The target was dihydrodipicolinate reductase from Roseobacteraceae. Its site consisted mainly of strands and adjoining loops, which a 69-residue minibinder met with helices 1, 2 and 4.

Target sequence: MKSFVKLTAVTCVALGTAMAAEAKDIKKENQFLDAVAGKTLSGNEAILVISADGKLTGKLKDGRKVAGAWVWSKRFWCRNLVVGGKALPQDCQTVSLDGDQVTFIRNKGKGDSGGTYTITN

Starting binder: QTVVQLLEKKYGKNSPKMKKLERDFLKLALSMIDGENFSEEEKERYKKEAKKLGMDEAMAFPERIYNLQ

Predicted starting complex, target first:
Amino acid sequence: MKSFVKLTAVTCVALGTAMAAEAKDIKKENQFLDAVAGKTLSGNEAILVISADGKLTGKLKDGRKVAGAWVWSKRFWCRNLVVGGKALPQDCQTVSLDGDQVTFIRNKGKGDSGGTYTITN
Amino acid sequence: QTVVQLLEKKYGKNSPKMKKLERDFLKLALSMIDGENFSEEEKERYKKEAKKLGMDEAMAFPERIYNLQ
């Protein structure tokens, strides 16, 4: 009796109808405004509101305030920011939507995550 | 170009929308000063400095307050 080496290919067959909810790049200001303006953006570390007039406001989980200005420039969401008494460098970010979640990527999409937020009314 | 310069380009430097935005940022700055762990003397001093900045500079105001030390 010889042992067989059984290579069990664990085929993760996701045969479910994958309705690909593809994340979509937001490249135009009107698409961005339609999705997020005036709504509550809830993330792991903060709650934000991005106002159509160029204000960014919010609160960290520890209660410290977030405030800043934003503007759409070319295809980027650009902001300056004060978080809990600290000024952060200005940054321009890419924006993508995936259902009710918006994701910002720093350094014109080449940097780290700027956050993923759930959009609520 | 800064976010403030881009906003001025978008709205017009002296437009009603730009003027309202500048007032709103002043209000935010005063509120943030009140929310900080400053002495009452510091709060009054920083609020006085924020009001002196004028409407043209209000958009950069949060950073300026923390750099006035």

All structures and effects described here were computed, and none was tested experimentally. Each mutant was made from the best design so far, called the parent.

## Mutant 1: D24E

The predicted verdict on D24E was weaker binding. In binder helix 2, Asp24 had rested against target Lys55 and formed a salt bridge with it, despite lying near target Asp53. Glutamate kept the bridge and avoided the like charge but lost the packing, suggesting that the shorter side chain fitted better.

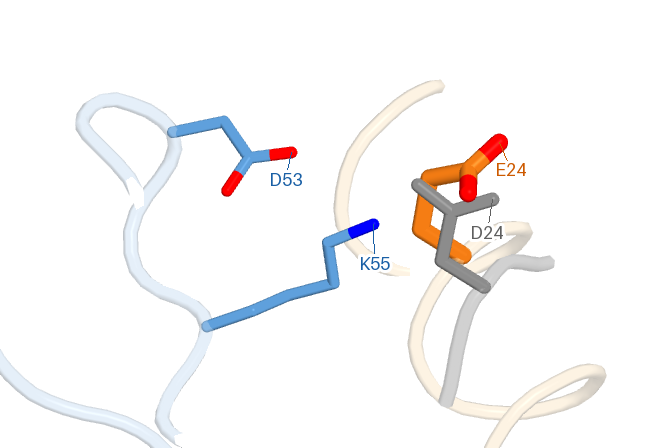
D24E beside target Asp53 and Lys55, with the old side chain gray, the new one orange and target residues blue. Dashes in these pictures mark polar contacts in a single prediction; a bond that most other predictions lack is treated as absent in the text.

## Mutant 2: L21V

The L21V variant was modelled as a poorer binder. Leu21, also in binder helix 2, had packed against target Asp53 and Lys55. Valine only grazed them, probably because it was a carbon too short.

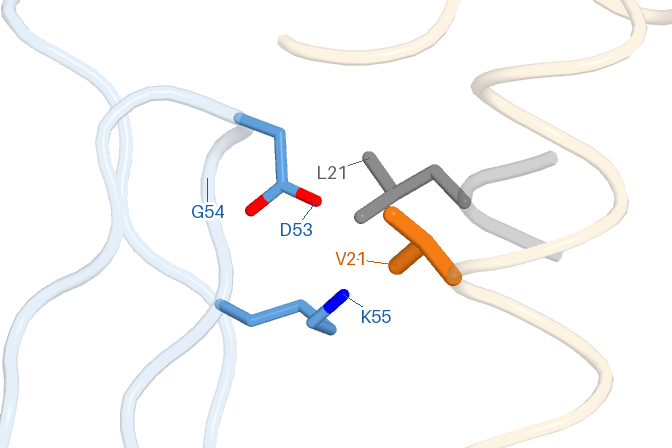
L21V with target Asp53, Gly54 and Lys55.

## Mutant 3: Q1S/L7F/D24A

Relative to the parent, Q1S/L7F/D24A was predicted to bind far worse. Binder Gln1 had made a backbone hydrogen bond to target Gln90, while Leu7 and Asp24 had met target Val71 and Lys55, respectively. The mutant could not be placed reliably on the target, so its contacts offered no explanation.

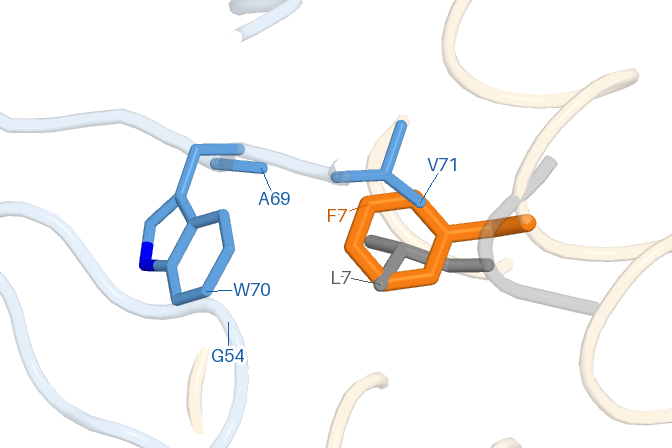
L7F with target Gly54, Ala69, Trp70 and Val71.

## Mutant 4: G35D

With G35D, predicted binding improved. Gly35 in binder helix 2 had made no lasting contact, whereas aspartate lay against target Lys65 and formed a salt bridge. That added charge pair probably explained the gain, and this mutant became the parent.

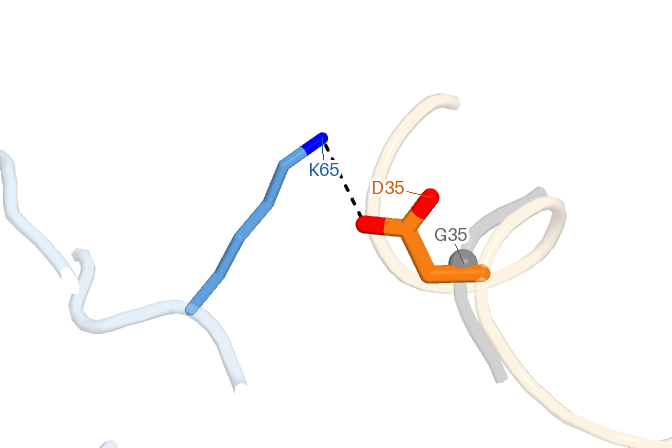
G35D beside target Lys65.

## Mutant 5: K20D

The K20D variant came out as an impaired binder in the prediction. It removed a like-charge approach between Lys20 of binder helix 2 and target Lys55, but the aspartate found no steady partner. Binder Tyr11 also lost its hydrogen bond to the backbone of target Asp53, which may have outweighed any relief.

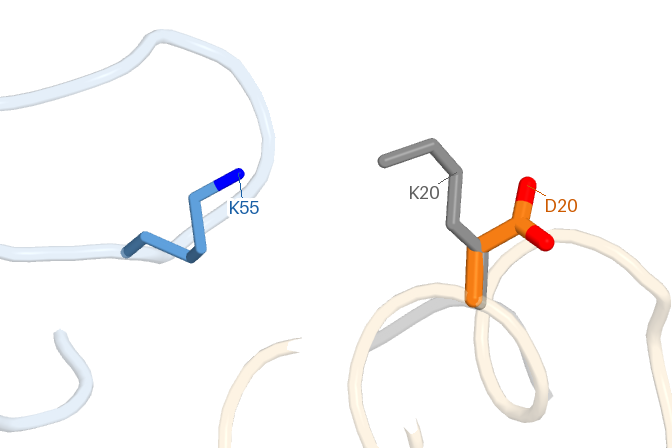
K20D near target Lys55.

## Mutant 6: Q1M/L7K/L28M

Compared with the parent, Q1M/L7K/L28M was expected to bind far more weakly. Binder Lys7 still touched target Val71 and added a hydrogen bond to the Trp70 backbone. However, binder Met1 lost the bond to target Gln90, and binder Met28 only brushed target Thr57 and Ala67, where leucine had packed. Binder Val3, Tyr11 and Pro62 also lost contacts, so the damage was widespread and could not be assigned to one mutation.

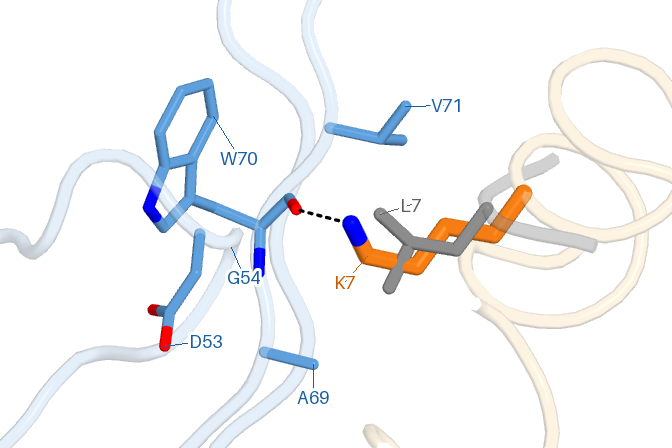
L7K with target Asp53, Gly54, Ala69, Trp70 and Val71.

## Mutant 7: F25G

For F25G, the computed verdict was worse binding. Phe25 in binder helix 2 had covered target Lys55, Gly68 and Ala69, and glycine kept none of those contacts. Such small target residues probably left room that needed filling, and glycine also tends to destabilize helices.

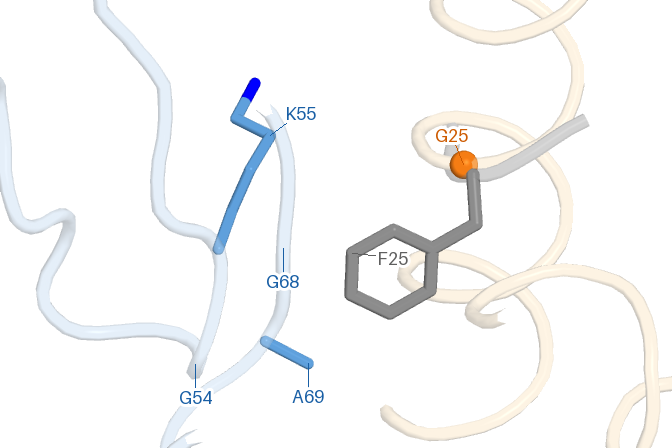
F25G opposite target Gly54, Lys55, Gly68 and Ala69.

## Mutant 8: D35G/L53K/Y66M

The D35G/L53K/Y66M variant was modelled as a roughly equivalent binder, and the parent stayed. Binder Gly35 gave up the salt bridge to target Lys65, loop position 53 made no steady contact either way, and binder Met66 rested on target Gly85 as tyrosine had. The contacts did not explain why reversing G35D carried no net cost here.

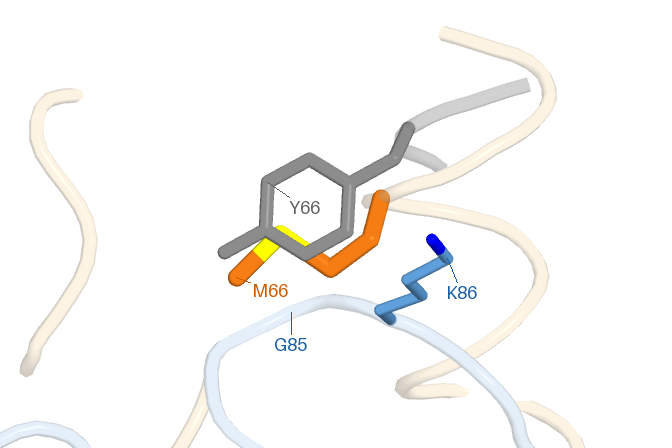
Y66M beside target Gly85 and Lys86.

## Mutant 9: V3I/F25W/Y66A

Against the parent, V3I/F25W/Y66A was predicted to bind worse. Ile3 in binder helix 1 preserved valine's contacts, but binder Trp25 lost those of phenylalanine, and binder Ala66 scarcely reached target Gly85. The latter two mutations were the likelier causes, although neither was tried alone.

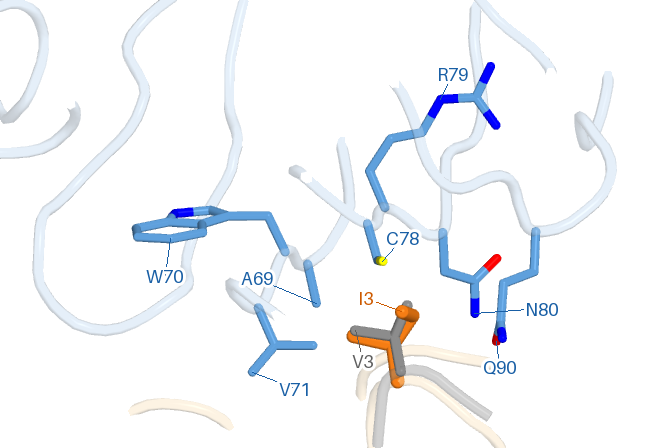
V3I among target Ala69, Trp70, Val71, Cys78, Arg79, Asn80 and Gln90.

## Mutant 10: L6M/L28E/P62L

With L6M/L28E/P62L, predicted binding improved greatly, and all three mutations were carried forward. Each new binder residue kept its predecessor's partners: Met6 met target Val71, Glu28 met target Thr57 and Ala67, and Leu62 met target Val82. Binder Tyr66 additionally reached target Gly84. Replacing proline may have helped helix 4 settle against that loop, but these modest contact changes neither explained so large a gain nor singled out a mutation.

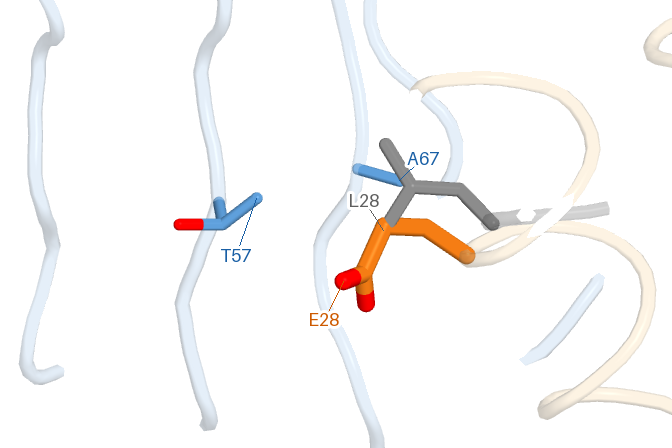
L28E with target Thr57 and Ala67.

## Mutant 11: V3W

The V3W variant was computed to be a much poorer binder. Binder Val3 had nestled among target Ala69, Trp70, Val71, Cys78, Arg79, Asn80 and Gln90. Tryptophan retained only Ala69, Asn80 and Gln90, and binder Tyr11 let go of target Asp53. The ring was probably too large for this niche, and new contacts from binder Lys17 and Leu21 did not compensate.

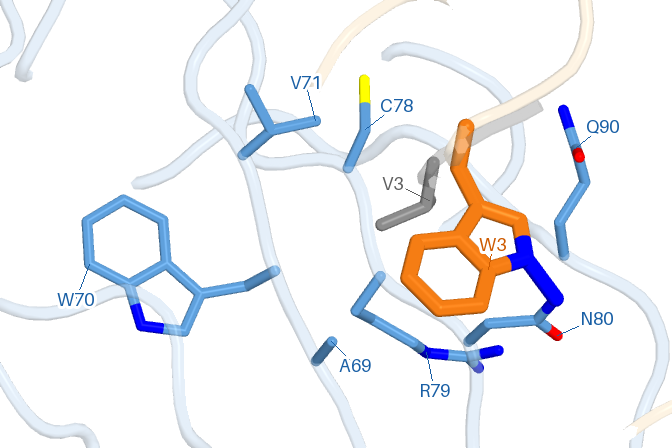
V3W among target Ala69, Trp70, Val71, Cys78, Arg79, Asn80 and Gln90.

## Mutant 12: M32Y

Relative to the parent, M32Y was expected to bind less well. Met32 in binder helix 2 had lain across target Lys65, Val66, Ala67 and Val82. Tyrosine left Val66 and Ala67 and reached the target loop, hydrogen bonding to the backbone of Gly84 and Gly85. Flexible, nonpolar packing on the strand seemed to be worth more than those bonds.

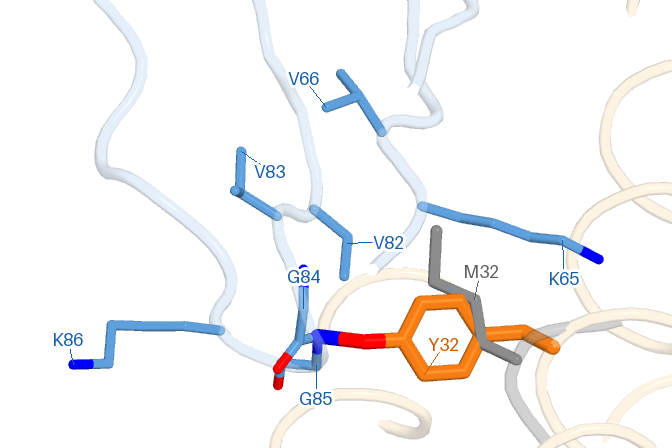
M32Y with target Lys65, Val66 and Val82 through Lys86.

## Mutant 13: E63D

The predicted verdict on E63D was stronger binding, making it the new parent. Glu63 in binder helix 4 had only skimmed target Gly85 and Ala87. Aspartate packed against Ala87 and hydrogen bonded to its backbone, while its own backbone bonded to that of Gly85. With the charge unchanged, the shorter side chain probably allowed a closer fit. Binder Leu21 and Phe25 also gained contacts with target Asp53 and Val82, respectively.

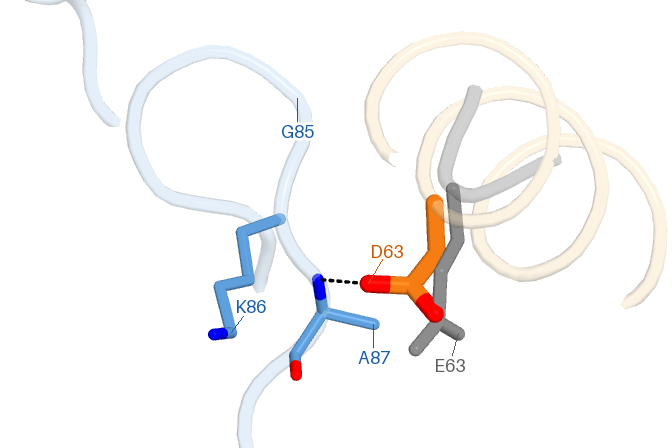
E63D beside target Gly85, Lys86 and Ala87.

## Mutant 14: D35E

The D35E variant was a comparable binder in the model and was not retained. Binder Glu35 touched target Lys65 without aspartate's salt bridge, but binder Glu28 now paired with that lysine. The exchange of partners may have offset the loss.

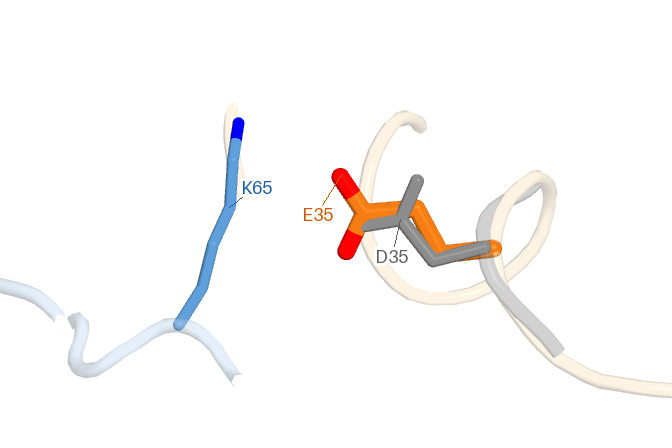
D35E beside target Lys65.

## Mutant 15: F25A/D35G/M59L

Compared with the parent, F25A/D35G/M59L was predicted to bind far worse. Binder Ala25 lost the ring's packing on target Ala67, Gly68 and Val82, and binder Gly35 lost the bridge to target Lys65. In binder helix 4, Leu59 kept target Val82 but lost Gly68 and Asn80, while binder Leu62 left target Gly85. These losses across two helices probably added up.

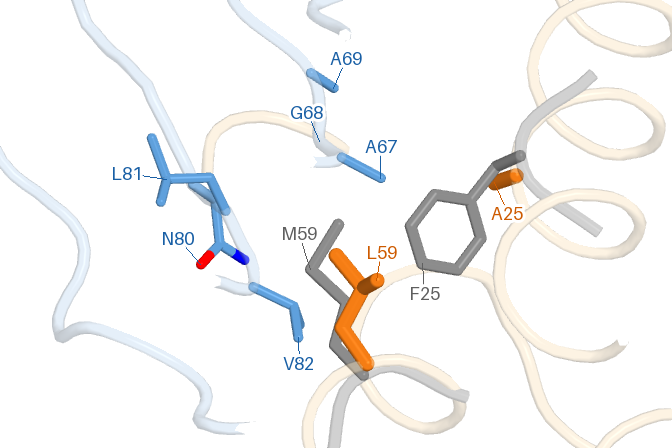
M59L and F25A with target Ala67, Gly68, Ala69, Asn80, Leu81 and Val82.

## Mutant 16: M59Q

With M59Q, predicted binding held about steady, and the parent was kept. Binder Gln59 lost target Gly68 but still packed on Asn80 and Val82, and it added a hydrogen bond to Asn80. Nearby, binder Leu62 replaced Phe25 against target Val82. A polar side chain of similar reach apparently served as well as methionine.

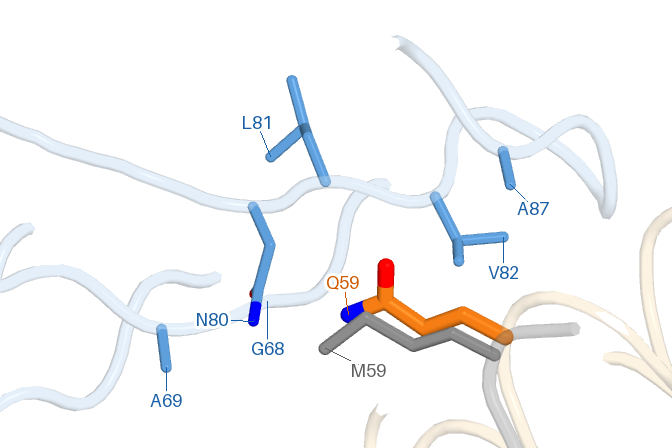
M59Q with target Gly68, Ala69, Asn80, Leu81, Val82 and Ala87.

## The final design and the target's preferences

The best design was mutant 13, which carried L6M/L28E/G35D/P62L/E63D. It was predicted to bind far better than the start, with a confidently modelled interface.

Final binder: QTVVQMLEKKYGKNSPKMKKLERDFLKEALSMIDDENFSEEEKERYKKEAKKLGMDEAMAFLDRIYNLQ

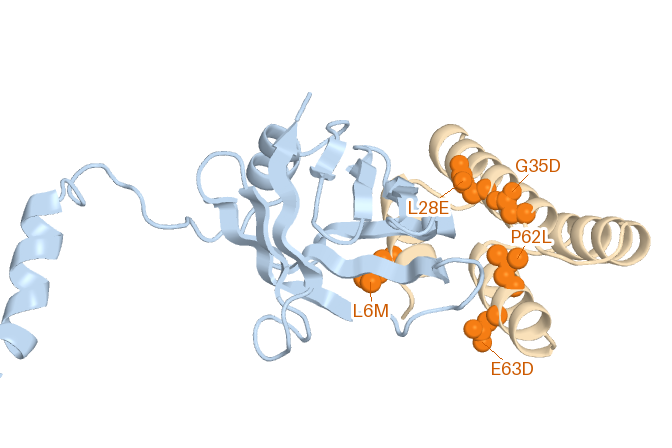
The final complex, with the target pale blue, the binder pale orange and side chains that differ from the start as orange spheres.

The predictions favored a compact, branched side chain at binder position 3, between the target strands bearing Trp70 and Arg79. Along binder helix 2, they preferred leucine's reach at 21, a phenyl ring at 25 and flexible methionine at 32. Aspartates at 24 and 35 complemented target Lys55 and Lys65, although position 35 was more forgiving. In binder helix 4, methionine or glutamine suited position 59, and a short acid at 63 fitted the target loop around Gly85 and Ala87. Binder Met6, Glu28 and Leu62 were supported only as a set.

The models argued against bulky rings at binder positions 3 and 32, smaller side chains at 21 and 25, aspartate at 20 and a longer acid at 24. An extra hydrogen bond or a relieved repulsion generally brought no predicted benefit when it displaced existing contacts.